# Fitting a nanobody to a UPF0235 protein

The target is UPF0235 protein EOO59_01235 from Cytophagales, or possibly one domain of it. Its site combines a C-terminal helix and tail with neighboring strands and a loop.

Target: MTLHLHAKPNARRNQLLPGPDGRWTVRLAAPPQAGQANAELLAFLAGVFGVPKRDVQLLSGHAAPFKKVEIRGLSDEAGTQLLARYGP

Starting nanobody: QVQLQESGGGLVQAGGSLRLSCAASGYTSSINTTGWYRQAPGKEREFVAAIIRSSSTDYADSVKGRFTISRDNAKNTVYLQMNSLKPEDTAVYYCAAIVLSGGLVRFYWGQGTQVTVSS

This is the structural model for those sequences.
């Protein structure tokens, strides 16, 4: 499954939140420089969805705040059930 | 692409019951999961219950055994039956839909319905 994200680095902690227009907001406890935020994003989402890091792939937005991420290794039912818990 | 309208909120005495409805319109065939959430004054919005396309259900521990989520596909409507209501259930209740189209995940919110439980 694929998520459209607005990534916000330099946060106090990692959070996955609903955002505007059906997008997700991800706050990241990492600076934006030298791919640090991207590495933190992929590690955080791997933990959220309970998949190996290799199954979380940044598809677009490597240098931009609006990112597209693919998550492999779980069913759409399992993925959307987990996302429902993060809906607020 | 998907619009949600909640109804069925109101004022009820503790121990009473209400049934909330979430009517969906638009591209409803792409809805994978519908959930109920609530927000009490001064608190963060919290998960209440969800029903998935497969009819699997999930509940927050605080409502398990008292609330039942169900779906009527003919009406494109998801219900939350709330029994044994307590004053701490007082909140604005929101429904949301998680839509999956071509592998892309999006979500949509309803506008909310007030539930007030008096002691």
């Amino acid at each position: 499954m694929t998520l459209h994200l607005h990534a916000k680095p330099n946060a106090r902690r990692n959070q996955l939140l609903p955002g505007p227009d059906g997008r997700w907001t991800v706050r990241l406890a990492a600076p934006p420089q030298a791919g640090q935020a991207n590495a933190e994003l992929l590690a955080f989402l791997a933990g959220v969805f309970g998949v190996p890091k290799r199954d979380v792939q940044l598809l677009s937005g490597h240098a931009a705040p609006f990112k597209k991420v693919e998550i492999r290794g779980l069913s759409d039912e399992a993925g959307t059930q987990l996302l429902a818990r993060y809906g607020p | 692409q998907v619009q949600l309208q909640e109804s069925g909120g109101g004022l009820v005495q503790a121990g009473g019951s209400l049934r909330l409805s979430c009517a969906a319109s638009g591209y409803t065939s792409s809805i994978n999961t519908t959930g109920w959430y609530r927000q009490a004054p001064g608190k963060e919005r919290e998960f209440v219950a969800a029903i998935i396309r497969s009819s699997s259900t999930d509940y927050a521990d605080s409502v398990k055994g008292r609330f039942t989520i169900s779906r009527d596909n003919a009406k494109n409507t998801v219900y939350l039956q709330m029994n044994s209501l307590k004053p701490e259930d007082t909140a604005v209740y929101y429904c949301a839909a998680i839509v999956l189209s071509g592998g892309l995940v999006r979500f949509y919110w309803g506008q909310g319905t007030q539930v007030t439980v008096s002691s």

Numbering runs sequentially along each chain, without an antibody scheme. Every structure and binding effect here is a computed prediction, plausible but unmeasured. Each candidate makes swaps in the template, the best binder so far.

## The helix and its surroundings

Q: How would binding shift if the binder took on N32→T in CDR1?

A: It would probably not shift. Threonine, also small and polar, keeps asparagine's hydrogen bond and close contact with target T80. The template stays.

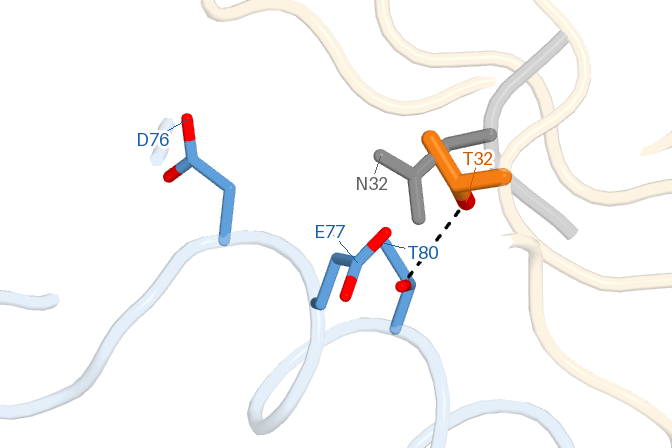
N32→T beside target D76, E77 and T80, with the old side chain gray, the new orange and target residues blue. Each close-up shows one of several predicted models, with close polar atoms joined by dashes; the text counts only contacts that most of the models share.

Q: Is binding preserved with T33→V, S54→W and G103→I, one in each CDR?

A: No, it is predicted to fall, so the swaps are dropped. Valine lacks the hydroxyl that bonds to target T80, and tryptophan rests against target E77 without serine's hydrogen bond. Isoleucine touches target H4, but glycine's backbone bond to target T2 disappears. Lost hydrogen bonds may explain the decline, though no swap is isolated.

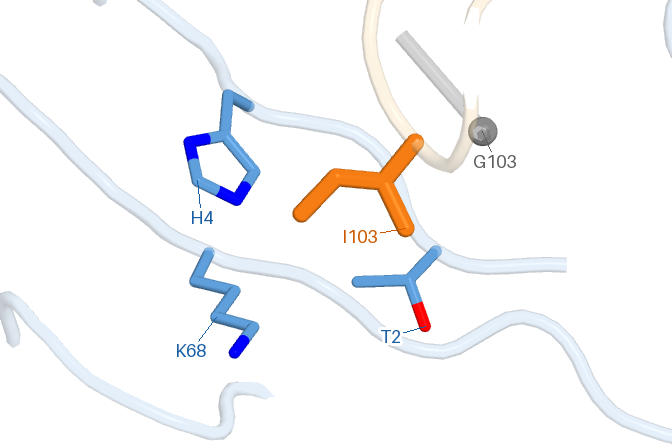
G103→I near target T2, H4 and K68, with the old binder laid onto the new pose.

Q: Does R106→K in CDR3 undermine what the template does well?

A: No, it is predicted to keep pace. Arginine only grazes target D21 and G22, and the likewise positive lysine grazes G22, so little is at stake. The template keeps arginine.

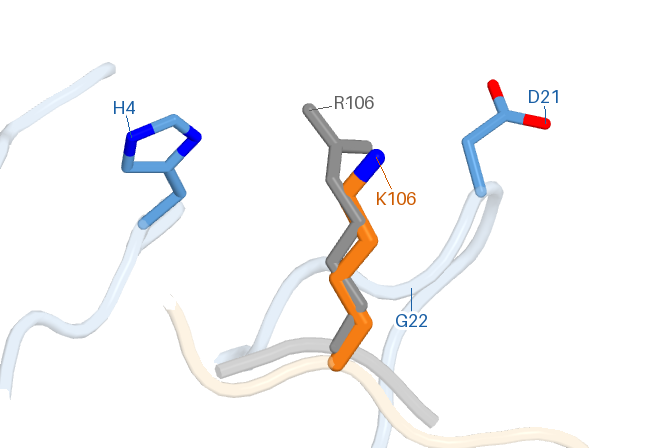
R106→K near target H4, D21 and G22.

Q: Does the I98→V variant, altered in CDR3, bind less or more avidly than the template?

A: More avidly, by prediction, and it becomes the template. Isoleucine meets target T80, L83 and A84, while the shorter valine meets only T80. Binder T33 now lies against target T80 and Q81 and bonds to Q81's backbone, although binder N32 loses its hydrogen bond. The helix may be settling differently against CDR1.

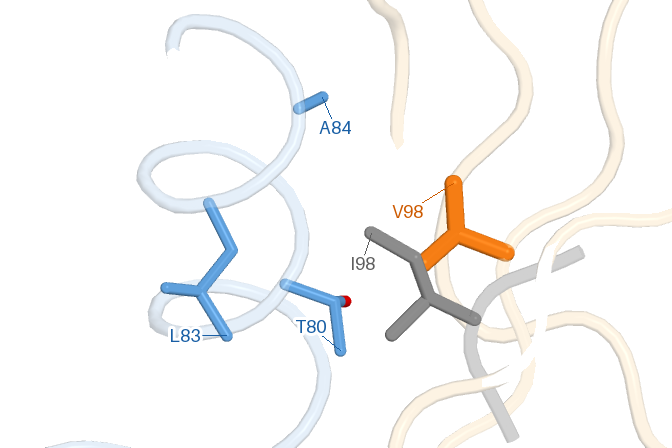
I98→V beside target T80, L83 and A84.

Q: How would binding shift with V98→H?

A: It would likely weaken greatly, so valine stays. Histidine reaches beyond target T80 to W24, L83 and A84, the pose shifts, and binder T33 loses its hold on target Q81. A bulky polar ring seems to suit this largely nonpolar spot poorly.

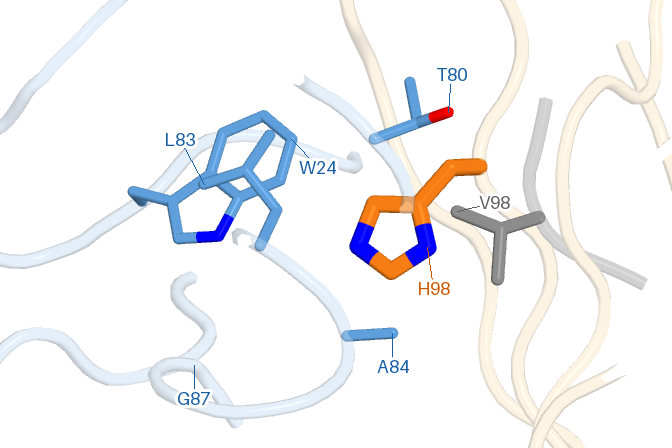
V98→H among target W24, T80, L83, A84 and G87.

Q: Is binding preserved with L104→D, V105→Y and R106→Y in CDR3?

A: No, predicted binding drops sharply, and the template stands. Aspartate bonds to target H4 but loses leucine's contact with G22. Binder Y105 spreads across the target's first strand and helix, bonding to D76 and W24 but losing valine's backbone bond to G22. Binder Y106 leans on target G22 and R23, where arginine only skimmed the loop. Binder T33 again loses target Q81. Crowding is plausible, but the blame cannot be divided.

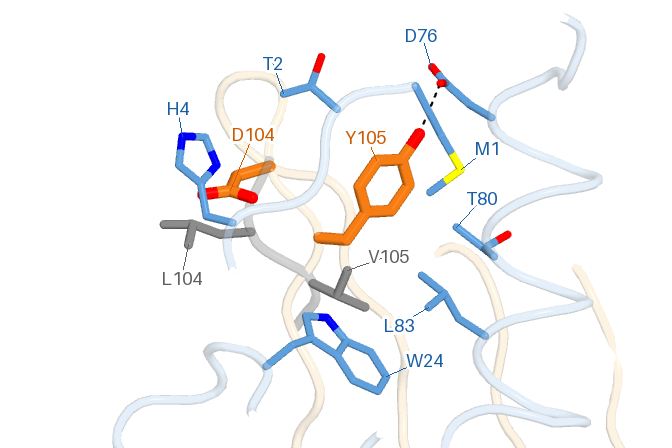
V105→Y and L104→D among target M1, T2, H4, W24, D76, T80 and L83.

## Along the helix to the tail

Q: Does Y59→V in CDR2 undermine the template?

A: No, it is expected to keep pace. The hydrogen bond to target R85 comes from the binder's backbone, which valine supplies equally well. The template is unchanged.

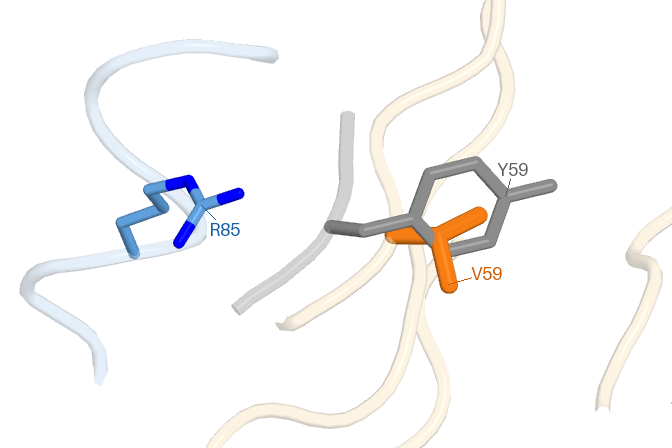
Y59→V beside target R85.

Q: With N32→D, I52→T and R106→H, one per CDR, does the candidate bind less or more avidly?

A: More avidly, as modelled, and all three enter the template. Threonine keeps isoleucine's contacts with target E77 and Q81 and adds a hydrogen bond to E77, suiting this polar patch. Binder S54 also bonds to that glutamate. Histidine settles against target D21 and G22, which arginine merely brushed, and bonds to D21's backbone. Aspartate keeps contact with target T80 but leaves E77. No swap can take the credit alone.

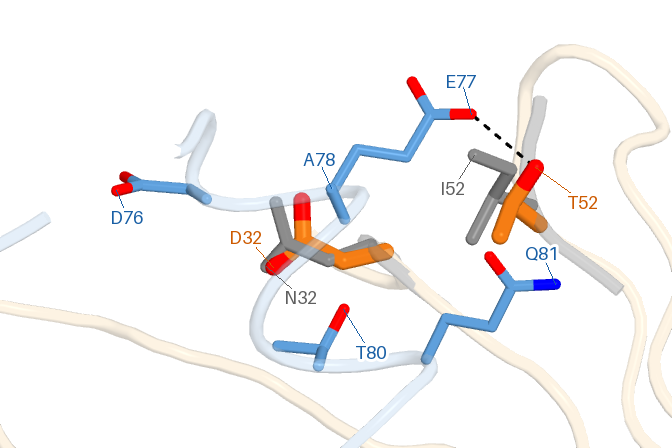
I52→T and N32→D beside target D76, E77, A78, T80 and Q81.

Q: How would binding shift with F107→W in CDR3?

A: It would likely weaken, so phenylalanine stays. Phenylalanine touches target W24 and G87, whereas the larger ring leaves W24 and lies along A84, G87 and P88. Binder framework residues Y37 and R45 lose their packing against target A84 and P88, respectively, suggesting that tryptophan competes for their space.

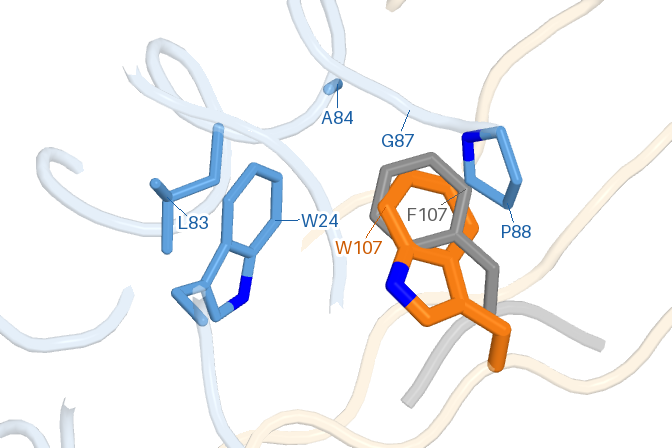
F107→W among target W24, L83, A84, G87 and P88.

## The loop beside CDR3

Q: Is binding preserved in the H106→Y variant?

A: Yes, essentially, in the prediction. Tyrosine still covers target D21 and G22 but lacks histidine's hydrogen bond to the D21 backbone, which suggests that bond is dispensable. Histidine remains.

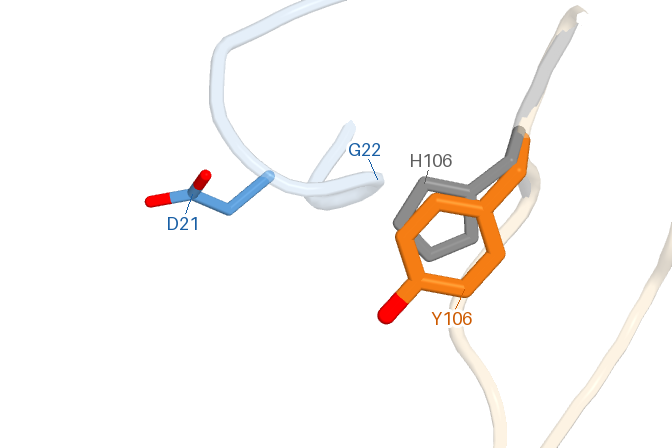
H106→Y beside target D21 and G22.

Q: Does L104→S undermine what the template does well?

A: Yes, predicted binding suffers, and leucine is kept. Leucine spans target G22 and R23, while serine reaches only G22. Binder H106 also loses its bond to target D21, and binder W109 its contact with target P88. A small polar side chain probably covers too little of the loop.

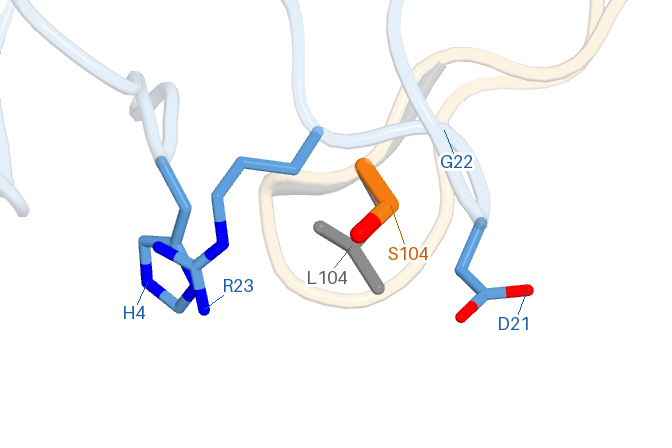
L104→S near target H4, D21, G22 and R23.

## The middle of the helix

Q: Does the T33→K variant, altered in CDR1, bind less or more avidly?

A: Far less avidly, by prediction, and it is set aside. Threonine hydrogen-bonds to target T80 and the backbone of Q81. A long, charged lysine may not fit there, but the candidate yields no reliable pose, so its contacts are unknown.

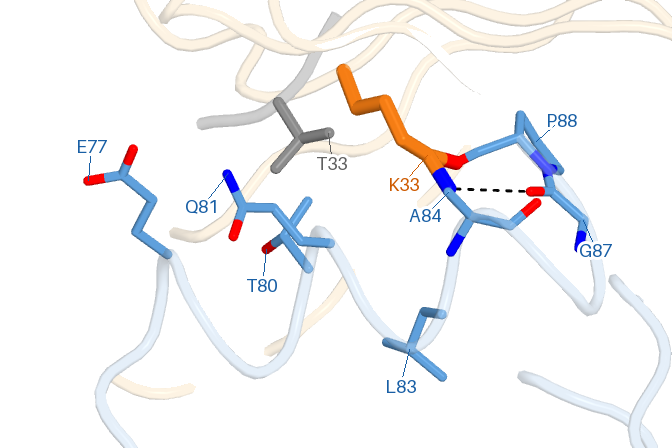
T33→K with target E77, T80, Q81, L83, A84, G87 and P88.

Q: How would binding shift with V98→I in CDR3?

A: It would probably not shift, and valine stays. Isoleucine keeps target T80 and adds A84. Valine's earlier advantage thus seems to depend on the surrounding sequence, which has since changed. The contacts do not reveal why.

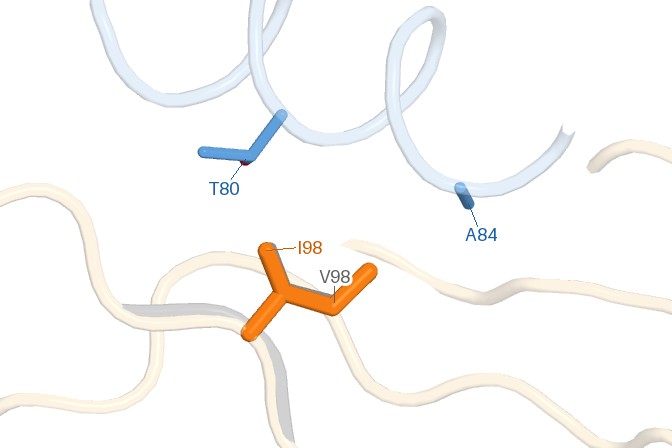
V98→I beside target T80 and A84.

## The strands and the helix's polar side

Q: Is binding preserved with G103→Y in CDR3?

A: Yes, it is predicted to be essentially preserved. Tyrosine keeps glycine's backbone bond to target H4 and adds contact with T2, L3, H4 and K68, while binder H106 loses its bond to target D21. The extra surface brings no evident gain, and glycine stays.

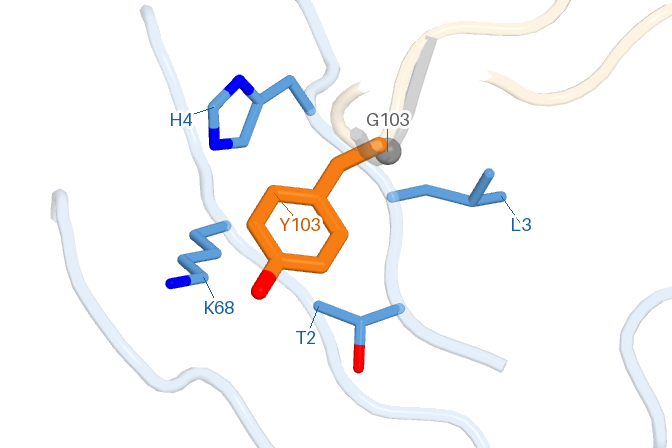
G103→Y beside target T2, L3, H4 and K68.

Q: Do S56→Y in CDR2, with L104→W and V105→F in CDR3, undermine the template?

A: Yes, severely in the prediction, and none is kept. Tyrosine forfeits serine's hydrogen bonds to target Q81. Tryptophan retains leucine's loop contacts and bonds to target H4. Phenylalanine adds target L3 and T80 but loses valine's backbone bond to W24. Lost bonds and added bulk may both matter, though their effects cannot be separated.

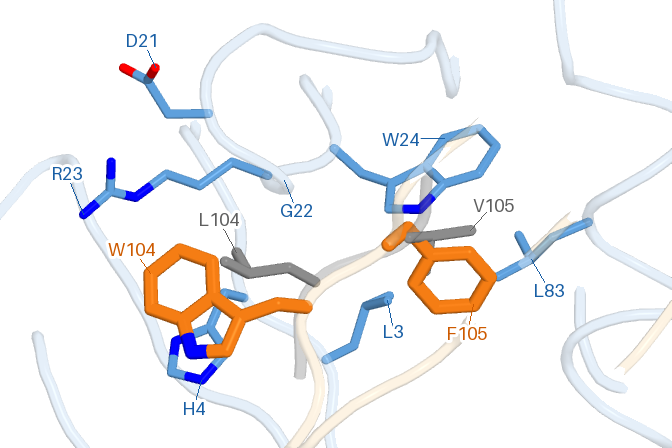
V105→F and L104→W among target L3, H4, D21, G22, R23, W24 and L83.

Q: With D58→N in CDR2, plus G102→R and G103→E in CDR3, is binding less or more avid?

A: Less avid, as computed, so the template stands. Asparagine replaces aspartate's salt bridge to target R85 with a hydrogen bond and loses contact with Q81. Arginine, like glycine, hardly reaches target H4. Glutamate keeps the backbone bond to target H4 and adds strand contacts and a salt bridge to K68. Losing the R85 charge pair may outweigh these gains, but that swap is not tested alone.

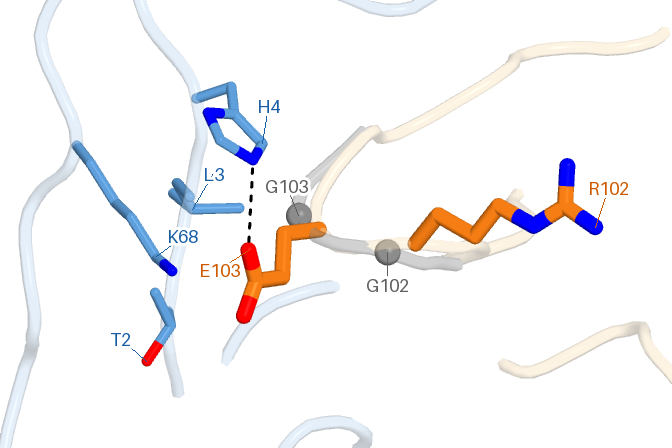
G103→E and G102→R near target T2, L3, H4 and K68.

## The whole interface

The best design carries N32→D, I52→T, I98→V and R106→H. It is predicted to bind far better than the start, with a confidently modelled interface.

Final nanobody: QVQLQESGGGLVQAGGSLRLSCAASGYTSSIDTTGWYRQAPGKEREFVAAITRSSSTDYADSVKGRFTISRDNAKNTVYLQMNSLKPEDTAVYYCAAVVLSGGLVHFYWGQGTQVTVSS

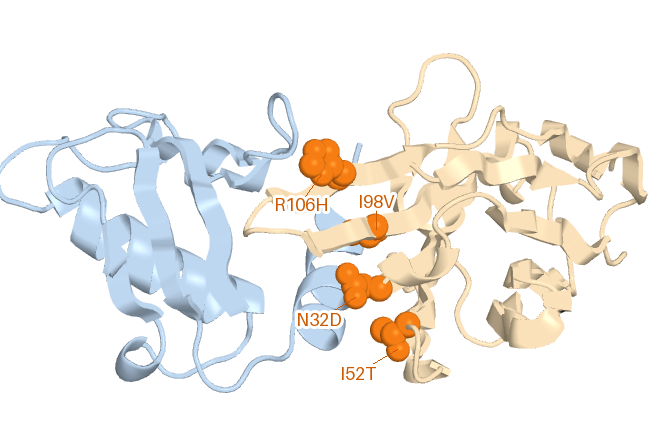
The final complex, with the target pale blue, the binder pale orange and side chains that differ from the start as orange spheres.

Along the helix, the predictions favor small hydrogen-bonding side chains: binder T33 at target T80 and Q81, binder T52 and S54 at target E77, and binder S56 at target Q81. Binder D58 supplies a negative charge for target R85, and position 98 suits valine or, in the final setting, isoleucine. Framework Y37, R45, F47 and W109 cover the helix end and tail.

In CDR3, they favor L104 over the target loop, V105 and F107 against target W24, and backbone bonds to target H4, G22 and W24. Binder positions 32, 59, 103 and 106 tolerate the single swaps tried.

They disfavor lysine at binder position 33, histidine at 98, serine at 104 and tryptophan at 107. Less certainly, since these swaps come in groups, they argue against aromatic rings at 105 and against giving up polar bonds to the helix for more contact elsewhere.